# Tracing a nanobody interface with a bacterial helix-turn-helix protein

The starting design was a 118-residue nanobody modelled against a bacterial HTH cro/C1-type domain-containing protein.

Target sequence: MSDDVVHNRIAVLRADRRVSRRGLAEALGVHYQTVGYLERGEYAPSLHLALRIARYFDVPVESVFSLEEFPRLT

Starting nanobody: EVQLVESGGGLVQPGGSLTLSCAASGFTSSILIMAWYRQAPGKKRELVAGILSSGGTTYMDSVKGRFTISRDNAKNSVYLQMNSLRAEDTAVYYCAALSRRNLLKPYWGQGTLVTVSS

Computed backbone of the complex, before any changes:
């Protein structure tokens, strides 16, 4: 169902911080493949993981994950 | 009050150059993404170029090598250097900014008209 798609800005936030998928995975204590799955929308994070990701980037969780599409961009 | 003010638009001949500027004010948190969009009459608004606060850039294919986006984080300003202008570049150009606080909803400027005509 289309309402189950969780959009994200992880790749954008990671690029701004100049952090690799492996570096982010290490900081979060997850496997680097999990970061790839998250970025591609293939894995919906638990609330706990979503909040930890938002804290890592120092942004509100709704700047990282949304049921609405983020603006098409860069 | 958040404000984005574009300037630098005008009439230019094919092959000419223009520099667009956009100054952002009133933001209480850092601006992660600044971008230029454009809209020609009867067409949808399209992304021209974007730039992250860290300096990473992206461009639409038709402007690569001709346009350069840059930003000044201290002034919260973004610039678009447009070289080798073509008639198809004629459009209203809009500045957009996305705060770290909300990456879903851009703030928009009023737009500045660029006309490329002989």
């Amino acid at each position: 169902m289309s309402d189950d798609v969780v959009h994200n800005r992880i790749a954008v936030l990671r690029a701004d911080r100049r952090v690799s998928r492996r570096g982010l995975a290490e900081a979060l204590g997850v496997h680097y493949q999990t970061v790839g799955y998250l970025e591609r929308g293939e894995y919906a994070p638990s609330l706990h993981l979503a909040l930890r990701i938002a804290r890592y980037f120092d942004v509100p969780v709704e700047s990282v994950f949304s049921l609405e599409e983020f603006p098409r961009l860069t | 009050e958040v404000q984005l003010v574009e300037s630098g638009g005008g009439l230019v001949q094919p092959g000419g150059s223009l520099t667009l500027s956009c100054a952002a004010s009133g933001f209480t948190s850092s601006i992660l993404i600044m971008a230029w969009y454009r809209q020609a009459p009867g067409k949808k608004r399209e992304l021209v170029a974007g730039i992250l606060s860290s300096g990473g850039t992206t461009y639409m294919d038709s402007v690569k090598g001709r346009f350069t986006i840059s930003r000044d984080n201290a002034k919260n300003s973004v610039y678009l250097q447009m070289n080798s202008l073509r008639a198809e570049d004629t459009a209203v150009y809009y500045c957009a900014a996305l705060s770290r606080r909300n990456l879903l909803k851009p703030y928009w400027g009023q737009g500045t008209l660029v006309t490329v005509s002989s």

Residues are numbered sequentially along each chain, without an antibody numbering scheme. The nanobody's CDR1 and CDR2 loops gathered around Asp16 on a target helix. CDR3 ran across target Val59 and Pro60, hydrogen-bonded through its backbone to Ser63, and reached Phe70 and Pro71. Binder Ile33, Tyr37 and Leu47 met the target's C-terminal tail, Arg72 to Thr74.

Every structure here, like every gain or loss, was a computational estimate rather than a measurement. Each variant was compared with the reference, the best design up to that point.

## 1. Arg100 to Trp and Pro106 to Ile

With Arg100 changed to Trp and Pro106 to Ile in CDR3, predicted affinity was far lower. Arg100 had formed a salt bridge with target Asp16 and a hydrogen bond to the Phe57 backbone, while Pro106 had rested on target Pro71. Tryptophan cannot supply that charge, but the variant could not be placed reliably, and neither substitution could be blamed alone.

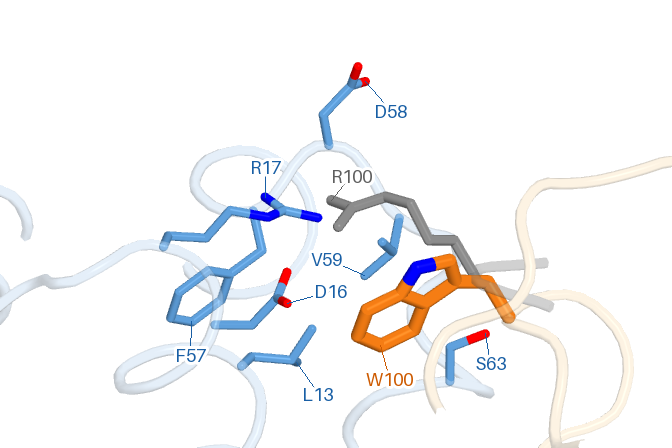
Arg100 to Trp, with the old side chain gray, the new one orange, and target residues including Asp16 and Phe57 blue. These views use one predicted model apiece and draw its polar contacts as dashes; only those that persist from model to model count as bonds in the text.

## 2. Gly50 to Ser and Arg100 to Leu

Pairing Gly50 to Ser in CDR2 with Arg100 to Leu ranked worse. Ser50 added a hydrogen bond to the backbone of target Leu73. Leu100 still touched target Val59 and Ser63 but gave up the links to Asp16 and Phe57, and binder Ser53 and Leu103 also lost contacts. These losses probably outweighed the new bond.

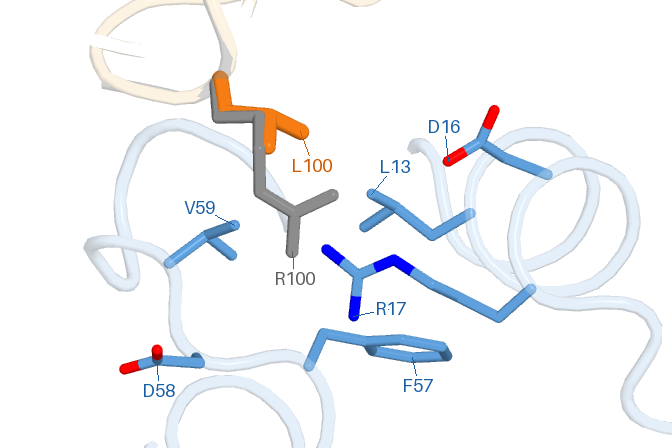
Arg100 to Leu beside target Asp16, Phe57 and Val59.

## 3. Gly50 to Tyr and Arg101 to Tyr

Predicted affinity was higher when Gly50 and Arg101 both became Tyr. Glycine had made no lasting contact, whereas Tyr50 lay against target Leu73. In CDR3, Tyr101 kept the contact with target Pro60 and added Val59, though it lost a backbone hydrogen bond to Ser63. Either ring may have helped by covering nonpolar surface. This variant became the reference.

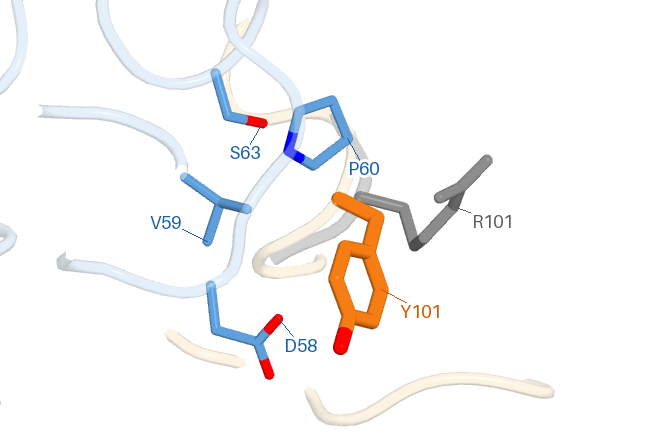
Arg101 to Tyr near target Val59, Pro60 and Ser63.

## 4. Leu52 to Tyr

The CDR2 substitution Leu52 to Tyr was inferior by the score. The ring retained leucine's contacts with target Ala15 and Asp16 and reached Val12, and binder Arg100 regained an Asp16 salt bridge that the reference lacked. However, framework Leu47 lost target Leu73, and binder Tyr37 switched its hydrogen bond from target Arg72 to Leu73. The extra bulk may have unsettled the fit against the tail.

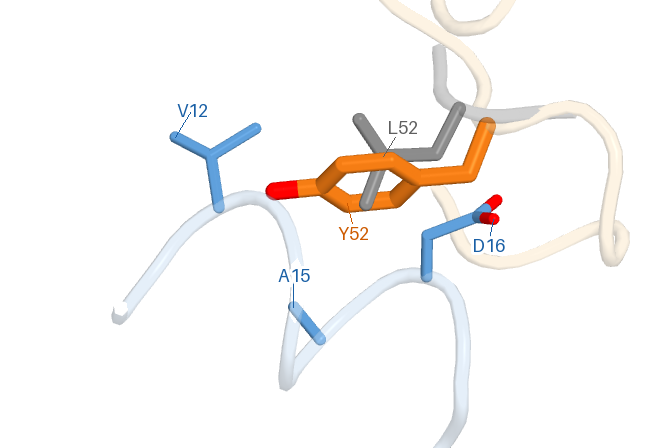
Leu52 to Tyr with target Val12, Ala15 and Asp16.

## 5. Leu52 to Val and Gly56 to Trp

Leu52 to Val together with Gly56 to Trp ranked far worse. The shorter Val52 no longer reached target Ala15, which binder Trp56 and Ser54 now contacted. Meanwhile, binder Ser53 and Ser54 lost backbone-mediated hydrogen bonds with target Asp16, suggesting that CDR2 had shifted away from a favorable arrangement.

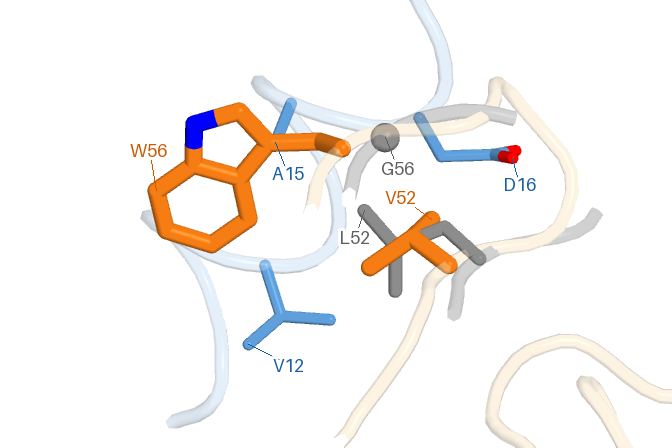
Leu52 to Val and Gly56 to Trp beside target Val12, Ala15 and Asp16.

## 6. Leu32 to Arg

Changing Leu32 to Arg in CDR1 gave much lower predicted affinity. Leucine had leaned on target Asp16, so a positive charge might have seemed attractive, yet no dependable pose emerged. One possibility is that arginine crowded a region already holding binder Arg100 and target Arg17.

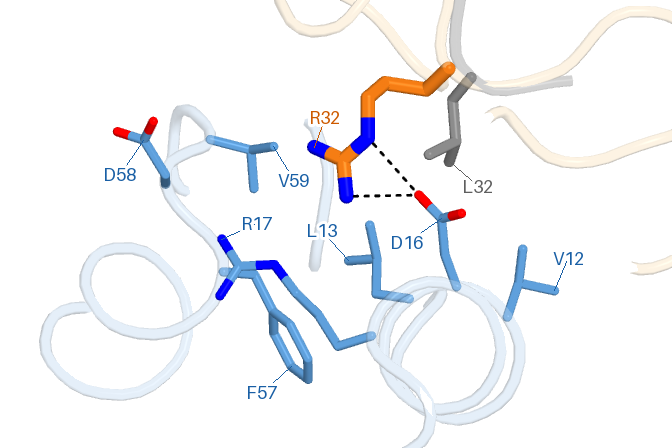
Leu32 to Arg among target Val12, Asp16, Arg17 and Phe57.

## 7. Tyr50 to Ile and Ser53 to Asn

The variant carrying Tyr50 to Ile and Ser53 to Asn was far inferior by the score. Ile50 still touched target Leu73. Asn53 kept its backbone hydrogen bond to target Asp16 but did not replace the one from serine's hydroxyl. The missing bond, the missing ring, or both could have been responsible.

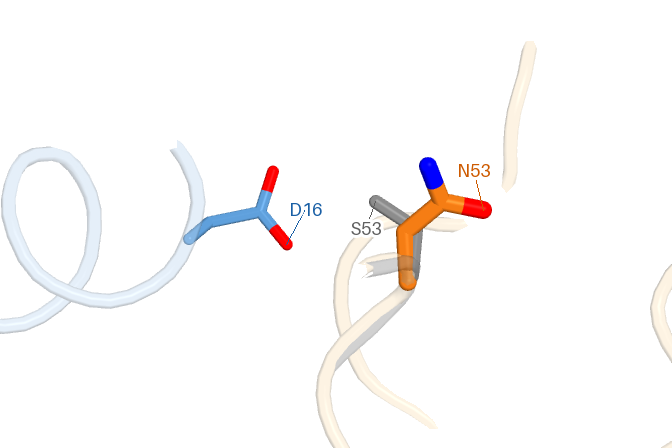
Ser53 to Asn next to target Asp16.

## 8. Arg100 to Met

On its own, Arg100 to Met ranked far worse. Methionine preserved the contacts with target Val59 and Ser63 and removed a positive charge near Arg17, but lost the hydrogen bond to the Phe57 backbone. Arginine's polar tip was apparently worth more than any repulsion it caused.

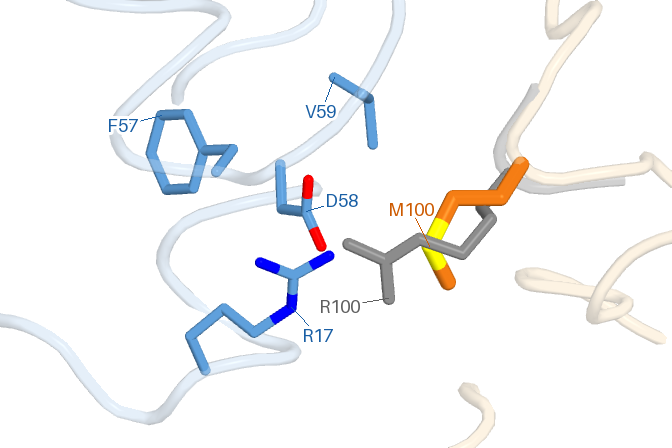
Arg100 to Met with target Arg17, Phe57 and Val59.

## 9. Ile33 to Val

Trimming Ile33 to Val in CDR1 lowered predicted affinity. In the reference, isoleucine spanned target Val12 on the helix and Leu73 on the tail. Valine, one carbon smaller, reached only Leu73, so bridging the two hydrophobic surfaces seemed to matter.

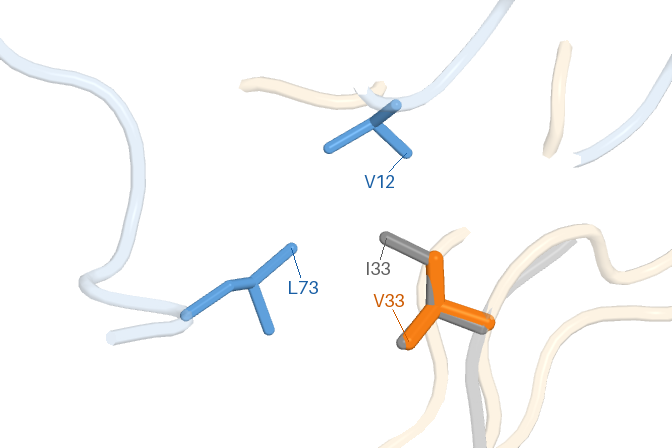
Ile33 to Val with target Val12 and Leu73.

## 10. Tyr101 to Arg and Leu103 to Arg

Returning Tyr101 to Arg while changing Leu103 to Arg ranked far worse. Leu103 in CDR3 had nestled among target Arg9, Leu13, Ser63 and Phe70. The new contacts were too uncertain to read. Since Arg101 had been accommodated in the starting design, the likelier cause was a charge at position 103, in a partly hydrophobic site beside target Arg9.

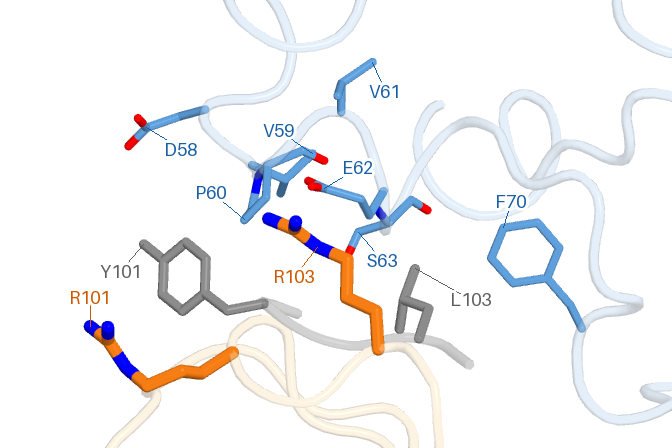
Tyr101 to Arg and Leu103 to Arg, overlaid on the reference pose near target Pro60, Ser63 and Phe70.

## 11. Asn102 to Leu and Leu103 to Asn

Predicted affinity was far lower after swapping neighbors, Asn102 to Leu and Leu103 to Asn. Both original residues had hydrogen-bonded to target Ser63 through their backbones, and the variant had no trustworthy placement. Although composition was unchanged, a leucine moved along by one residue probably could not fill the same pocket.

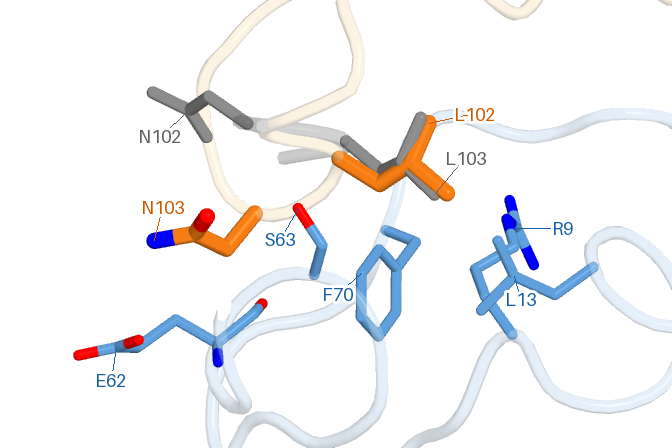
Asn102 to Leu and Leu103 to Asn, overlaid on the reference pose near target Leu13, Ser63 and Phe70.

## 12. Ser99 to Ala and Leu103 to Arg

Combining Ser99 to Ala with Leu103 to Arg was greatly inferior by the score. Ser99 in CDR3 had made no consistent target contact, and the variant's position was unresolved. Suspicion again fell on the loss of Leu103, although serine might have helped shape the loop.

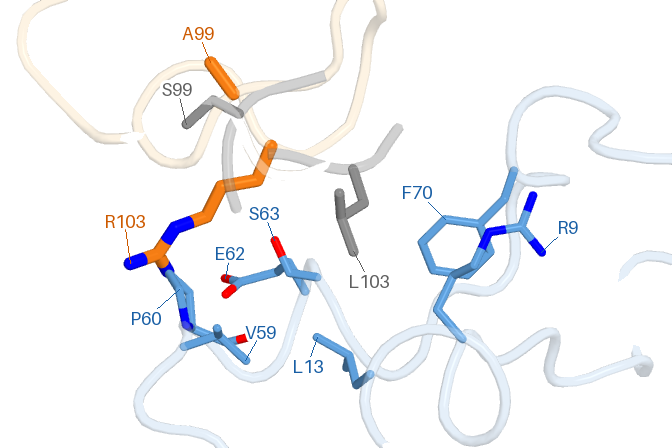
Ser99 to Ala and Leu103 to Arg, overlaid on the reference pose near target Arg9, Leu13 and Phe70.

## 13. Leu104 to Asn

The single CDR3 substitution Leu104 to Asn ranked much worse. Leucine had lain across target Ser66, Glu68 and Phe70. Asparagine touched only Phe70, and binder Leu103 lost its own contact with that ring. The adjacent leucines appeared to work as one nonpolar patch.

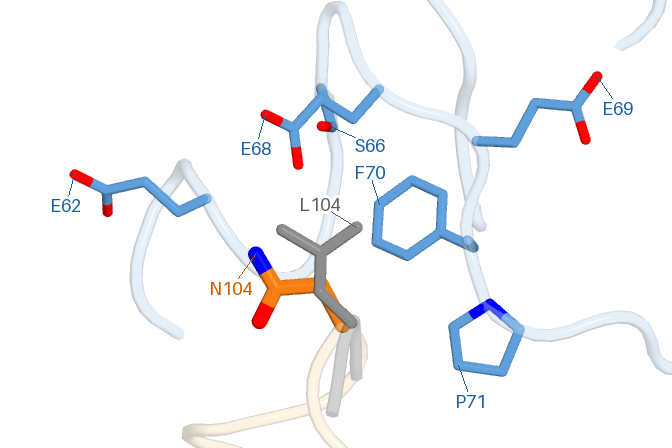
Leu104 to Asn beside target Ser66, Glu68 and Phe70.

## 14. Arg100 to Leu

Made alone, Arg100 to Leu left predicted affinity far lower. Like methionine, leucine stayed against target Val59 but could not hydrogen-bond to Phe57. Binder Leu103 also lost its backbone bond to target Ser63, suggesting that arginine helped seat the rest of CDR3.

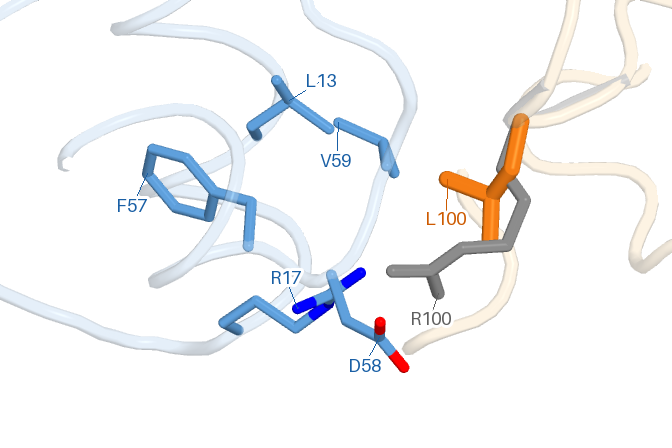
Arg100 to Leu near target Arg17, Phe57 and Val59.

## 15. Leu52 to Asn and Arg100 to Trp

By the score, Leu52 to Asn with Arg100 to Trp was far inferior. No reliable complex was available to show why. The pair removed both the nonpolar side chain against target Ala15 and the hydrogen-bond donor to target Phe57, and either loss could have contributed.

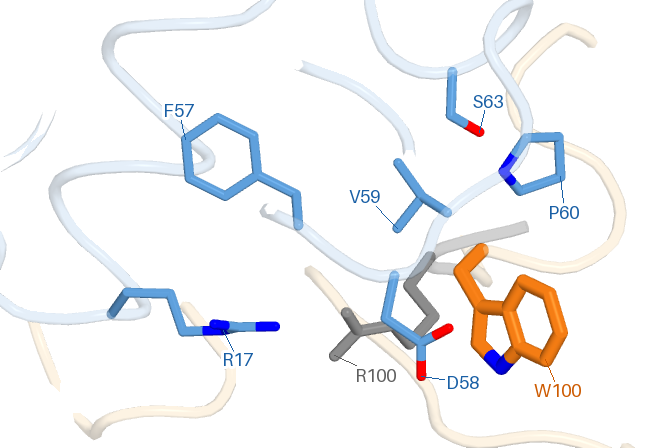
Arg100 to Trp, overlaid on the reference pose near target Arg17, Phe57 and Val59.

## 16. Gly55 to Lys and Asn102 to Gly

The design ranked far worse with Gly55 to Lys and Asn102 to Gly. Gly55 in CDR2 had no persistent target contact, and Asn102 had bonded to target Ser63 through its backbone, which glycine could also do. With the new pose uncertain, contacts did not explain the result. Removing or adding glycine may have altered loop shape.

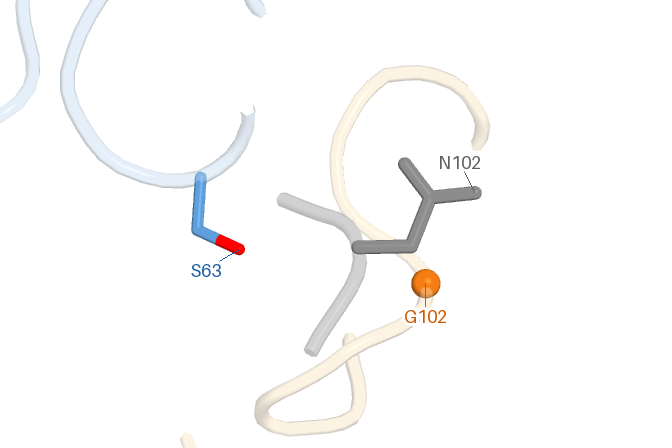
Asn102 to Gly next to target Ser63.

## 17. Tyr101 to Gln

Tyr101 to Gln was superior by the score. Glutamine kept the contact with target Pro60 and released Val59, while binder Arg100 recovered its salt bridge with target Asp16. A slimmer neighbor may have let arginine settle more favorably, although variant 4 showed that this bridge did not guarantee a gain. This variant became the reference.

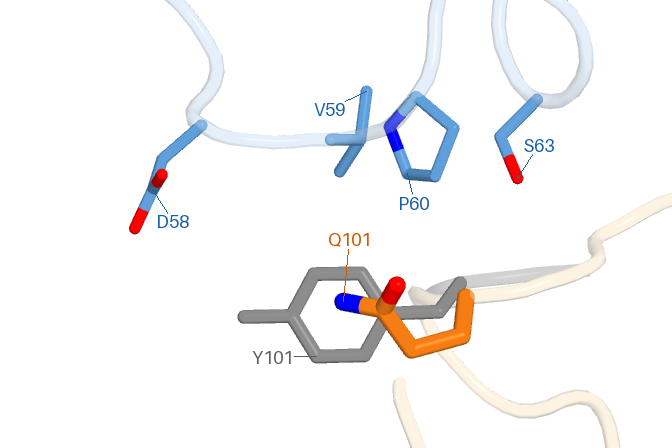
Tyr101 to Gln beside target Val59, Pro60 and Ser63.

## The final design and what the target favored

Variant 17 was the overall best. Carrying Gly50 to Tyr and Arg101 to Gln relative to the start, it ranked far better than that design, and its interface was confidently predicted.

Final nanobody: EVQLVESGGGLVQPGGSLTLSCAASGFTSSILIMAWYRQAPGKKRELVAYILSSGGTTYMDSVKGRFTISRDNAKNSVYLQMNSLRAEDTAVYYCAALSRQNLLKPYWGQGTLVTVSS

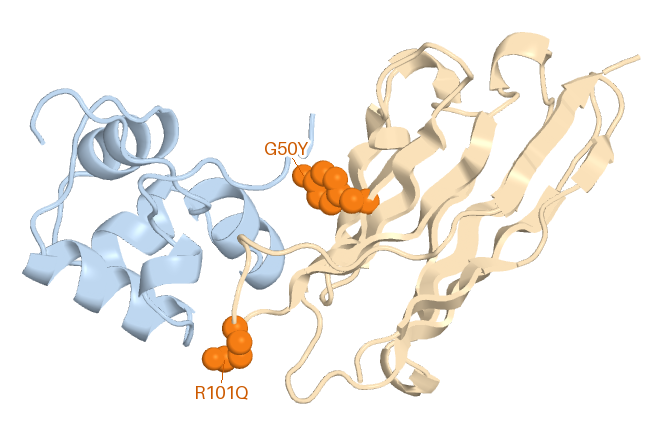
The final complex, with the target pale blue, the binder pale orange, and side chains differing from the start as orange spheres.

The predictions favored a binder that held the target's helix and C-terminal loop together. Around target Asp16, they favored leucines at binder positions 32 and 52, with small hydrogen-bonding serines at 53 and 54. Target Leu73 was best covered by binder Ile33 and Tyr50, though the tyrosine's contribution was never isolated.

In CDR3, the predictions favored Arg100 for reaching target Asp16 and the Phe57 backbone, Gln over Tyr at 101, a backbone positioned against target Ser63, and leucines at 103 and 104 against target Phe70. They argued against hydrophobic replacements at binder position 100, polar or charged residues in place of leucines 32, 103 and 104, shortening Ile33, and resizing Leu52. Added contacts were a poor trade when they disturbed those already holding the helix or tail.